# Designing a minibinder against a rosid NAD(P)H dehydrogenase (quinone)

The target is an NAD(P)H dehydrogenase (quinone) from rosid plants, and the sequence used may represent a single domain. Its binding site combines largely hydrophobic β-strands with neighbouring helices and loops.

Target sequence: MEAAVASKPVIKVAAICGSLRKASNNRGLIRTALELTKESIAGIQMEYIDISPLPMLDTDLEVDGKFPPAVEAFRQKILESDSILFASPEYNFSLTAPLKNALDWASRPPNVWADKAAAIVTSGKV

Starting minibinder, 64 residues: MYITVTLFLFTKNGIDNIYTFVFDDDDDDEVVIILVQYDKETGEIRFKILKKENGKIKIKEITR

At the outset, the binder's first strand forms backbone hydrogen bonds along the target segment from Asp115 to Gly124, while its later strands meet target residues including Ile11, Leu36, Ile41 and Leu85. All structures and outcomes here are computed, and none has been confirmed by experiment.

Each design makes one replacement in the parent, meaning the best binder so far.

## 1. Leu35→Pro

Leu35, in the binder's third strand, only grazes target Val13. Replacing it with proline is predicted to be strongly advantageous, and this design becomes the parent.

Pro35 nestles against target Ser83, Ile84, Leu85, Ala117, Ala118 and Ala119, and its backbone hydrogen-bonds to Ser83. Elsewhere, the binder gains contacts with target Ser40 and Ile44, although its Phe10 stops packing against target Lys116. Proline often disrupts strands, but here its compact ring probably fits a shallow surface that the longer leucine cannot settle into.

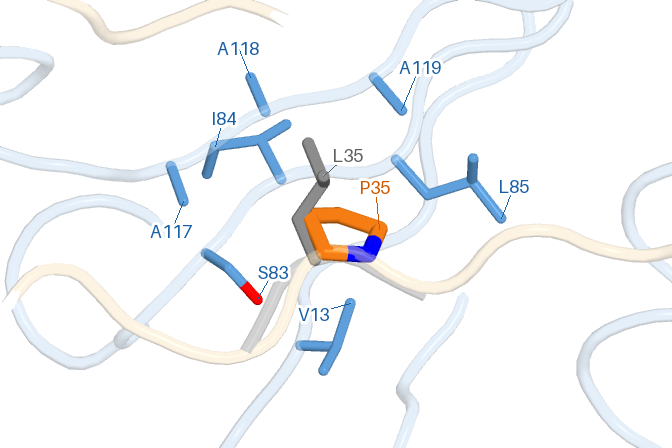
Leu35→Pro, with the old side chain in gray, the new one in orange, and target residues including Ser83, Leu85 and Ala117 in blue. Dashes in these pictures mark polar contacts in a single prediction; some don't hold up in repeat predictions, and the text doesn't count them.

## 2. Val32→Leu

Binder Val32 rests against Ala33 and Leu36 in a target helix. Leucine is predicted to be tolerated, with no clear gain, so the parent stays. It touches the same residues, while binder Phe47 loses contact with target Ala117. The extra carbon apparently finds nothing further to cover.

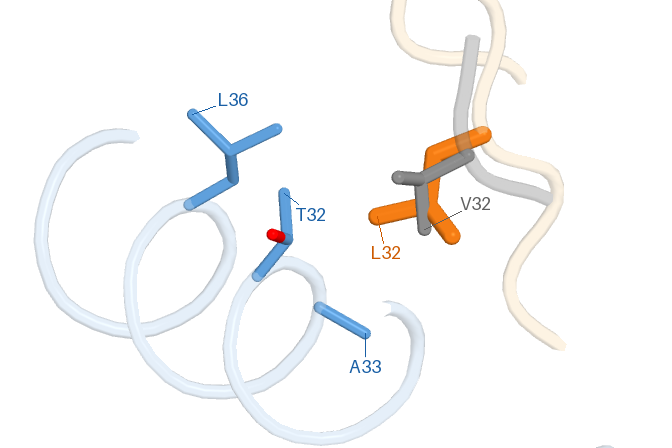
Val32→Leu beside target Thr32, Ala33 and Leu36.

## 3. Lys48→His

In the binder's fourth strand, Lys48 lies across target Ile41 and Ile44. The prediction for histidine is damaging, and lysine is retained.

His48 reaches only Ile41. Binder Lys12 also loses its hydrogen bond to target Asn111, and binder Phe47 leaves target Ala117. Lysine's long hydrocarbon stem may serve as a hydrophobic surface that a shorter, polar ring cannot reproduce.

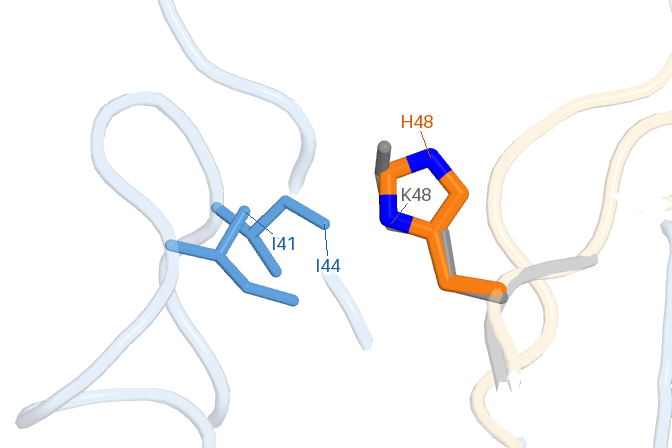
Lys48→His with target Ile41 and Ile44.

## 4. Pro35→Ser

Binder Pro35 spans the target strands that carry Ser83 and Ala117. Serine in its place is predicted to be severely damaging and is not kept.

Ser35 merely brushes target Ser83, without the former packing or backbone hydrogen bond, and several contacts shift elsewhere. A small polar side chain probably offers neither the nonpolar surface nor the backbone restraint of the ring.

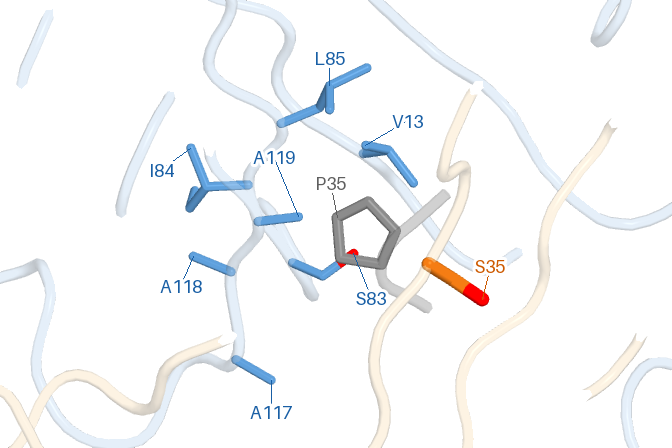
Pro35→Ser among target residues including Ser83, Ile84, Leu85 and Ala119.

## 5. Gln37→Asn

Binder Gln37 makes glancing contact with target Lys8, Ile11, Asp82, Ser83 and Ala117. Shortening it to asparagine is predicted to be tolerated but neutral, leaving the parent unchanged. Asn37 settles against target Ile11, and the exact reach of the amide seems to matter little.

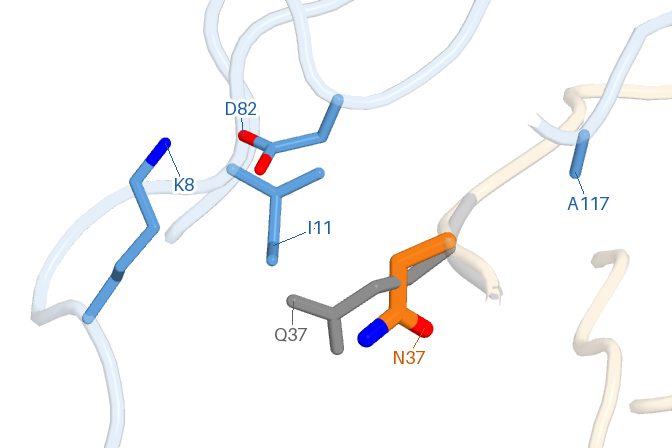
Gln37→Asn near target Lys8, Ile11, Asp82 and Ala117.

## 6. Phe10→Trp

Phe10, in the binder's first strand, sits among target Ile84, Phe86, Leu103, Trp113 and Ala118. Enlarging it to tryptophan is predicted to be damaging, so phenylalanine remains.

Trp10 preserves the backbone hydrogen bonds to target Asp115 and Lys116 but loses Ile84 and Ala118. Nearby binder residues Leu9 and Lys12 also give up contacts. The indole is probably too bulky to seat fully in this hydrophobic pocket and disturbs the adjoining chain.

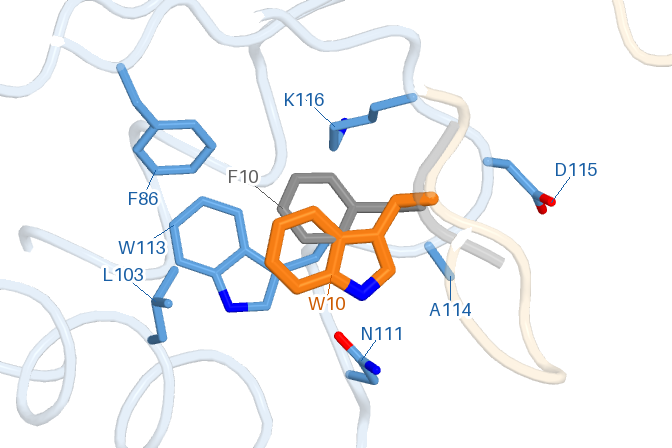
Phe10→Trp with target residues including Phe86, Leu103 and Trp113.

## 7. Val5→Ile

Binder Val5 leans on target Val121. With isoleucine the prediction is essentially unchanged, and this tolerated replacement is not adopted. Ile5 keeps the same partner, with small changes elsewhere. Both side chains are β-branched and suit a strand, which may make them interchangeable here.

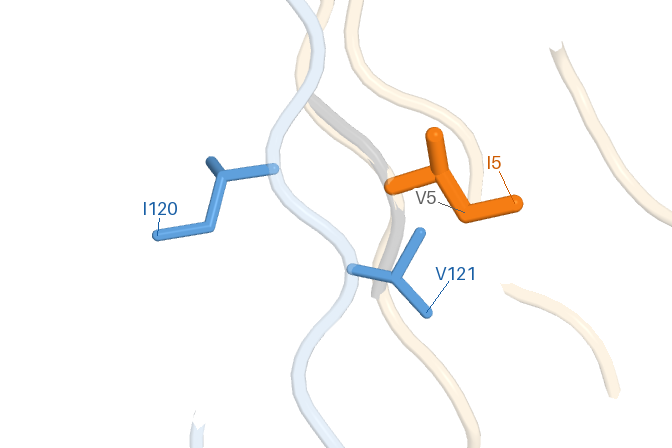
Val5→Ile alongside target Ile120 and Val121.

## 8. Tyr2→Phe

Binder Tyr2 contacts Val126 at the end of the target chain. Removing its hydroxyl is predicted to be tolerated, without benefit, and the parent stands. Phe2 gives up that packing but forms a backbone hydrogen bond with target Gly124, so the loss and gain may offset each other.

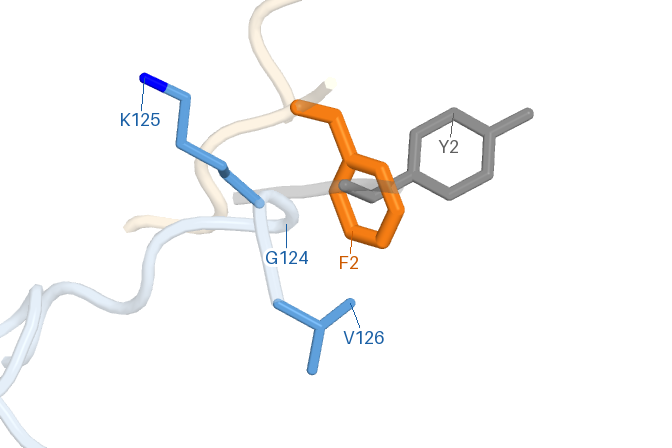
Tyr2→Phe near target Gly124, Lys125 and Val126.

## 9. Met1→Phe

The binder's first residue, Met1, lies against target Ser123 and Gly124. An aromatic replacement is predicted to be tolerated, making too little difference to change the parent. Phe1 only skims target Gly124, Lys125 and Val126, which suggests that the methionine's packing contributes little.

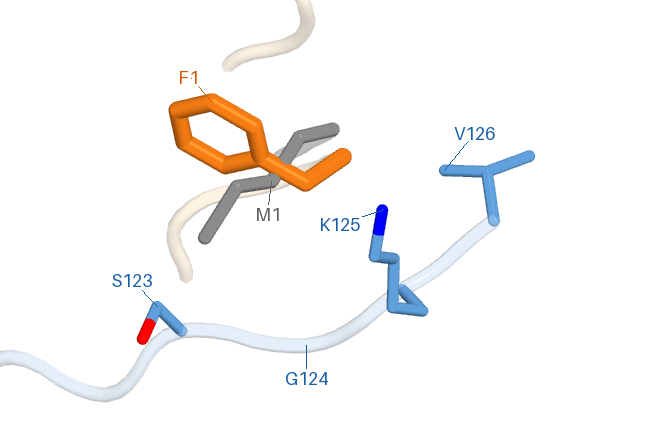
Met1→Phe beside target Ser123 through Val126.

## 10. Met1→Leu

Leucine now replaces the same methionine, next to target Ser123 and Gly124. The design is predicted to be about level with the parent, which is retained. Leu1 shifts onto target Lys125. This tolerance fits a chain end that can rest in several similarly favorable ways.

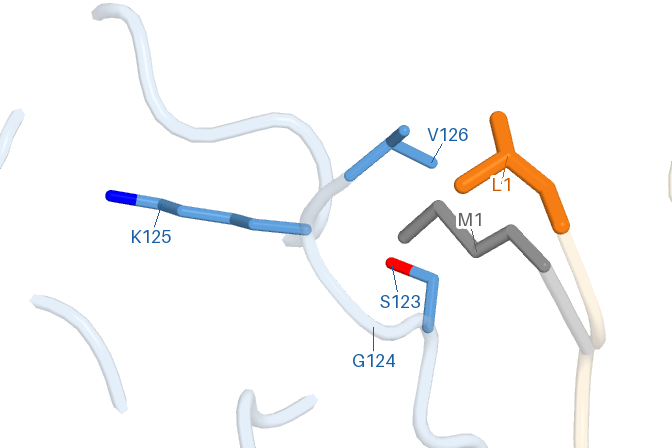
Met1→Leu with target Ser123, Gly124, Lys125 and Val126.

## 11. Lys12→Ala

From a binder loop, Lys12 forms a salt bridge with target Asp115 and a backbone hydrogen bond to target Asn111. Truncation to alanine is predicted to be tolerated, with no net effect, and lysine stays.

The salt bridge disappears, the hydrogen bond survives, and binder Tyr2 gains packing against target Gly124 and Lys125. The charge pair may be worth little, as is common when water competes for both partners.

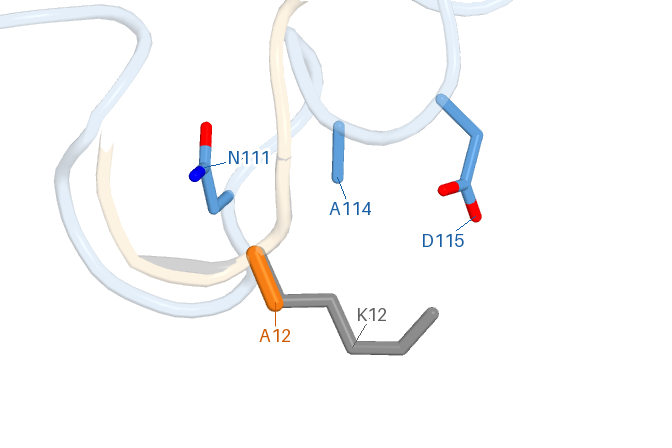
Lys12→Ala near target Asn111, Ala114 and Asp115.

## 12. Gln37→Glu

Glutamate introduces a negative charge at binder Gln37, whose loose neighbours include target Lys8, Ile11 and Asp82. It is predicted to be tolerated, though no improvement, and is not carried forward. Glu37 lies close to the like-charged Asp82, but solvent or the nearby Lys8 may soften the repulsion.

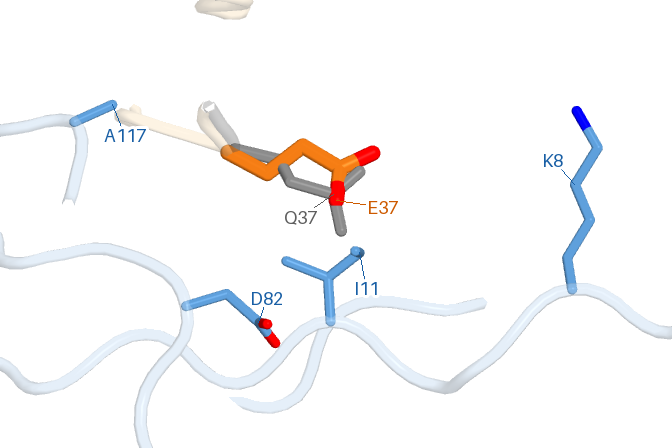
Gln37→Glu beside target Lys8, Ile11, Asp82 and Ala117.

## 13. Pro35→Gly

Glycine removes the ring with which binder Pro35 covers target Ser83 to Leu85 and Ala117 to Ala119. The predicted effect is strongly damaging, and the parent keeps proline.

Gly35 makes no lasting contact with the target. Despite some gains elsewhere, binder Val32, Val36 and Tyr38 also lose packing. An unfilled surface and a more flexible backbone probably unsettle this stretch of the strand.

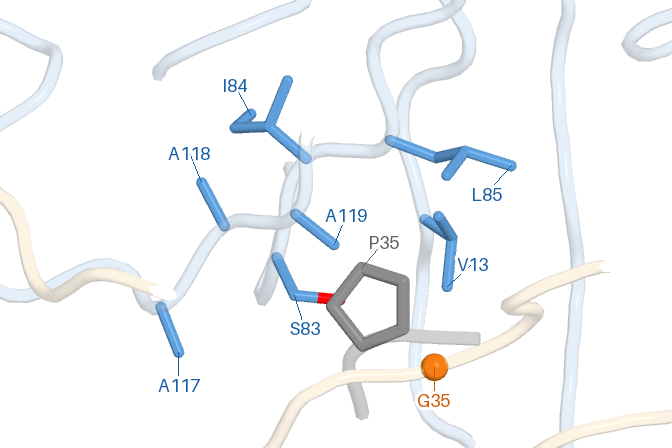
Pro35→Gly with target residues including Val13, Ser83, Leu85 and Ala118.

## 14. Val36→Tyr

Binder Val36 touches target Ile11 and hydrogen-bonds through its backbone to target Ser83. Tyrosine here is predicted to be highly damaging, so valine is kept.

Tyr36 retains Ile11 and reaches target Ile44, and neighbouring binder residues gain helix contacts, but the bond to Ser83 is lost. The large ring may lever the backbone out of position, at a cost that the added packing cannot repay.

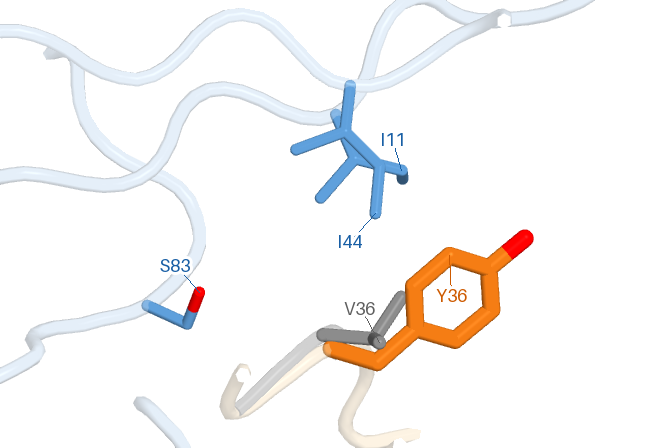
Val36→Tyr among target Ile11, Ile44 and Ser83.

## 15. Tyr2→Leu

Binder Tyr2, resting on target Val126, exchanges its aromatic ring for a smaller aliphatic group. This replacement is predicted to be advantageous, and Leu2 joins Pro35 in the new parent.

Leu2 itself only brushes target Thr122, Ser123 and Gly124. Binder Val32, Ile33 and Ile34 gain contacts with target Thr32, Val121 and Thr37, respectively, while binder Met1, Leu7 and Ile59 lose some packing. The local contacts do not explain the gain, though removing the ring may let the binder seat differently.

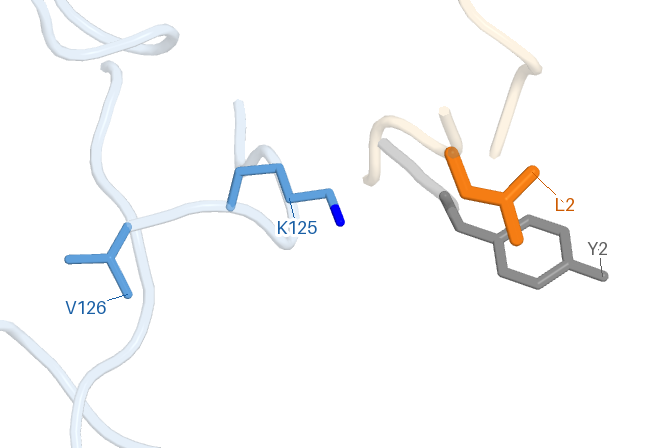
Tyr2→Leu near target Lys125 and Val126.

## 16. Gln37→Pro

In the new parent, binder Gln37 lies against target Ile11. Proline at this position is predicted to be severely damaging and is discarded.

Pro37 contacts target Ile11 and Asp82. Some contacts appear elsewhere, but binder Phe8, Ile33 and Val36 lose their packing against target Ala119, Val121 and Ile11, respectively. Since asparagine and glutamate are tolerated in the earlier parent, the likely cause is proline's constrained backbone or its missing amide hydrogen.

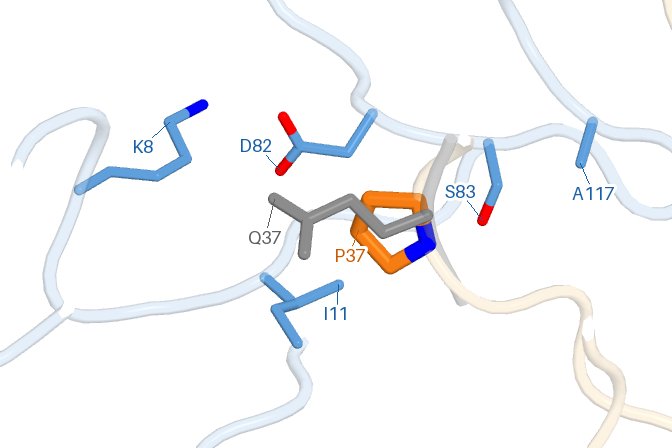
Gln37→Pro with target residues including Ile11, Asp82 and Ser83.

## 17. Lys12→Pro

Binder Lys12 still pairs with target Asp115 and hydrogen-bonds to target Asn111. Proline is predicted to be tolerated, with no real change, so the parent remains. Pro12 keeps the backbone bond and trades the salt bridge for contact with target Ala114. As with alanine, the loop appears to manage without the charge.

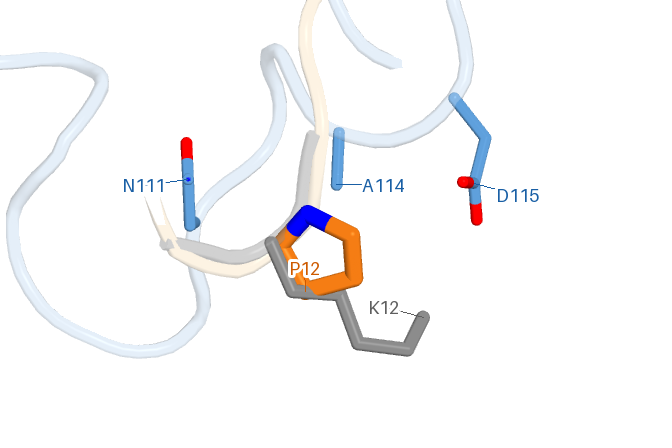
Lys12→Pro beside target Asn111, Ala114 and Asp115.

## 18. Pro35→Ser

Serine again replaces binder Pro35 on the target strands around Leu85 and Ala118, now in the parent carrying Leu2. The prediction is strongly damaging, and proline is retained.

Ser35 only grazes target Ile44, and binder Val36, Tyr38 and Lys40 lose packing, although contacts form elsewhere. The same outcome in both parents supports the inference that the ring helps to position the third strand.

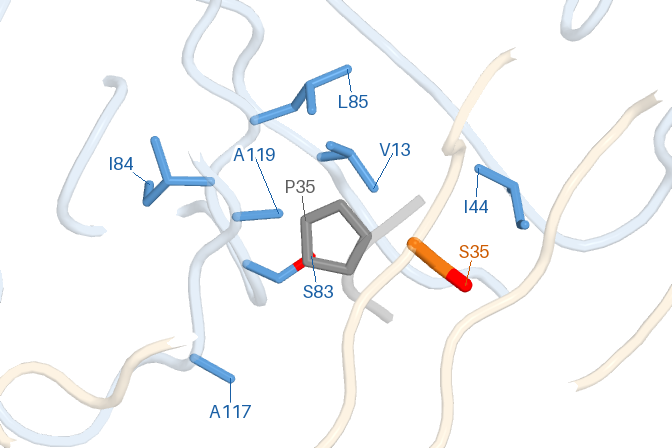
Pro35→Ser near target residues including Ile44, Ser83, Leu85 and Ala117.

## What the target wants from a binder

The best design overall is design 15, which carries Leu35→Pro and Tyr2→Leu. Together they are predicted to be strongly advantageous relative to the start, and the interface is modelled with confidence.

Final sequence: MLITVTLFLFTKNGIDNIYTFVFDDDDDDEVVIIPVQYDKETGEIRFKILKKENGKIKIKEITR

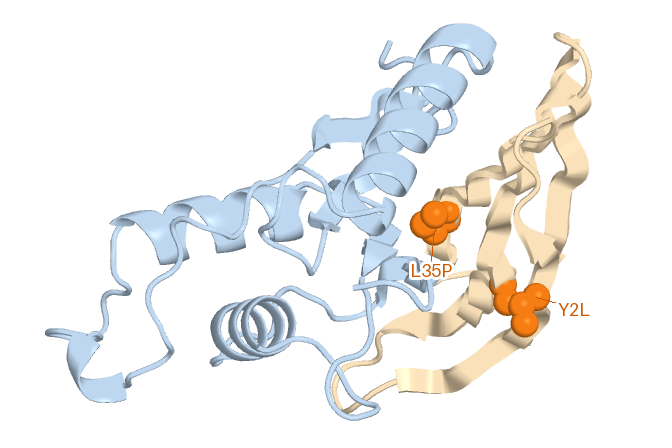
The final complex, with the target in pale blue, the binder in pale orange, and the changed side chains Leu2 and Pro35 as orange spheres.

The predictions favor a first strand that pairs with the target backbone through binder Thr4, Thr6, Phe8 and Phe10, with both phenylalanines covering the hydrophobic patch around target Phe86. At binder position 10, phenylalanine is preferred to the larger tryptophan.

In the binder's third strand, they favor proline at position 35, far ahead of leucine, serine or glycine, followed by a compact valine at 36. Both residues hydrogen-bond through the backbone to target Ser83. At binder position 48, lysine's long side chain suits target Ile41 and Ile44 better than histidine does, and at position 2 leucine is preferred to the aromatic residues tried.

Binder positions 1, 5, 12 and 32 accept the replacements tested without gain, and position 37 accepts asparagine or glutamate. The changes to avoid most, according to the predictions, are removing the proline ring at 35, placing a bulky aromatic at 36 and introducing proline at 37.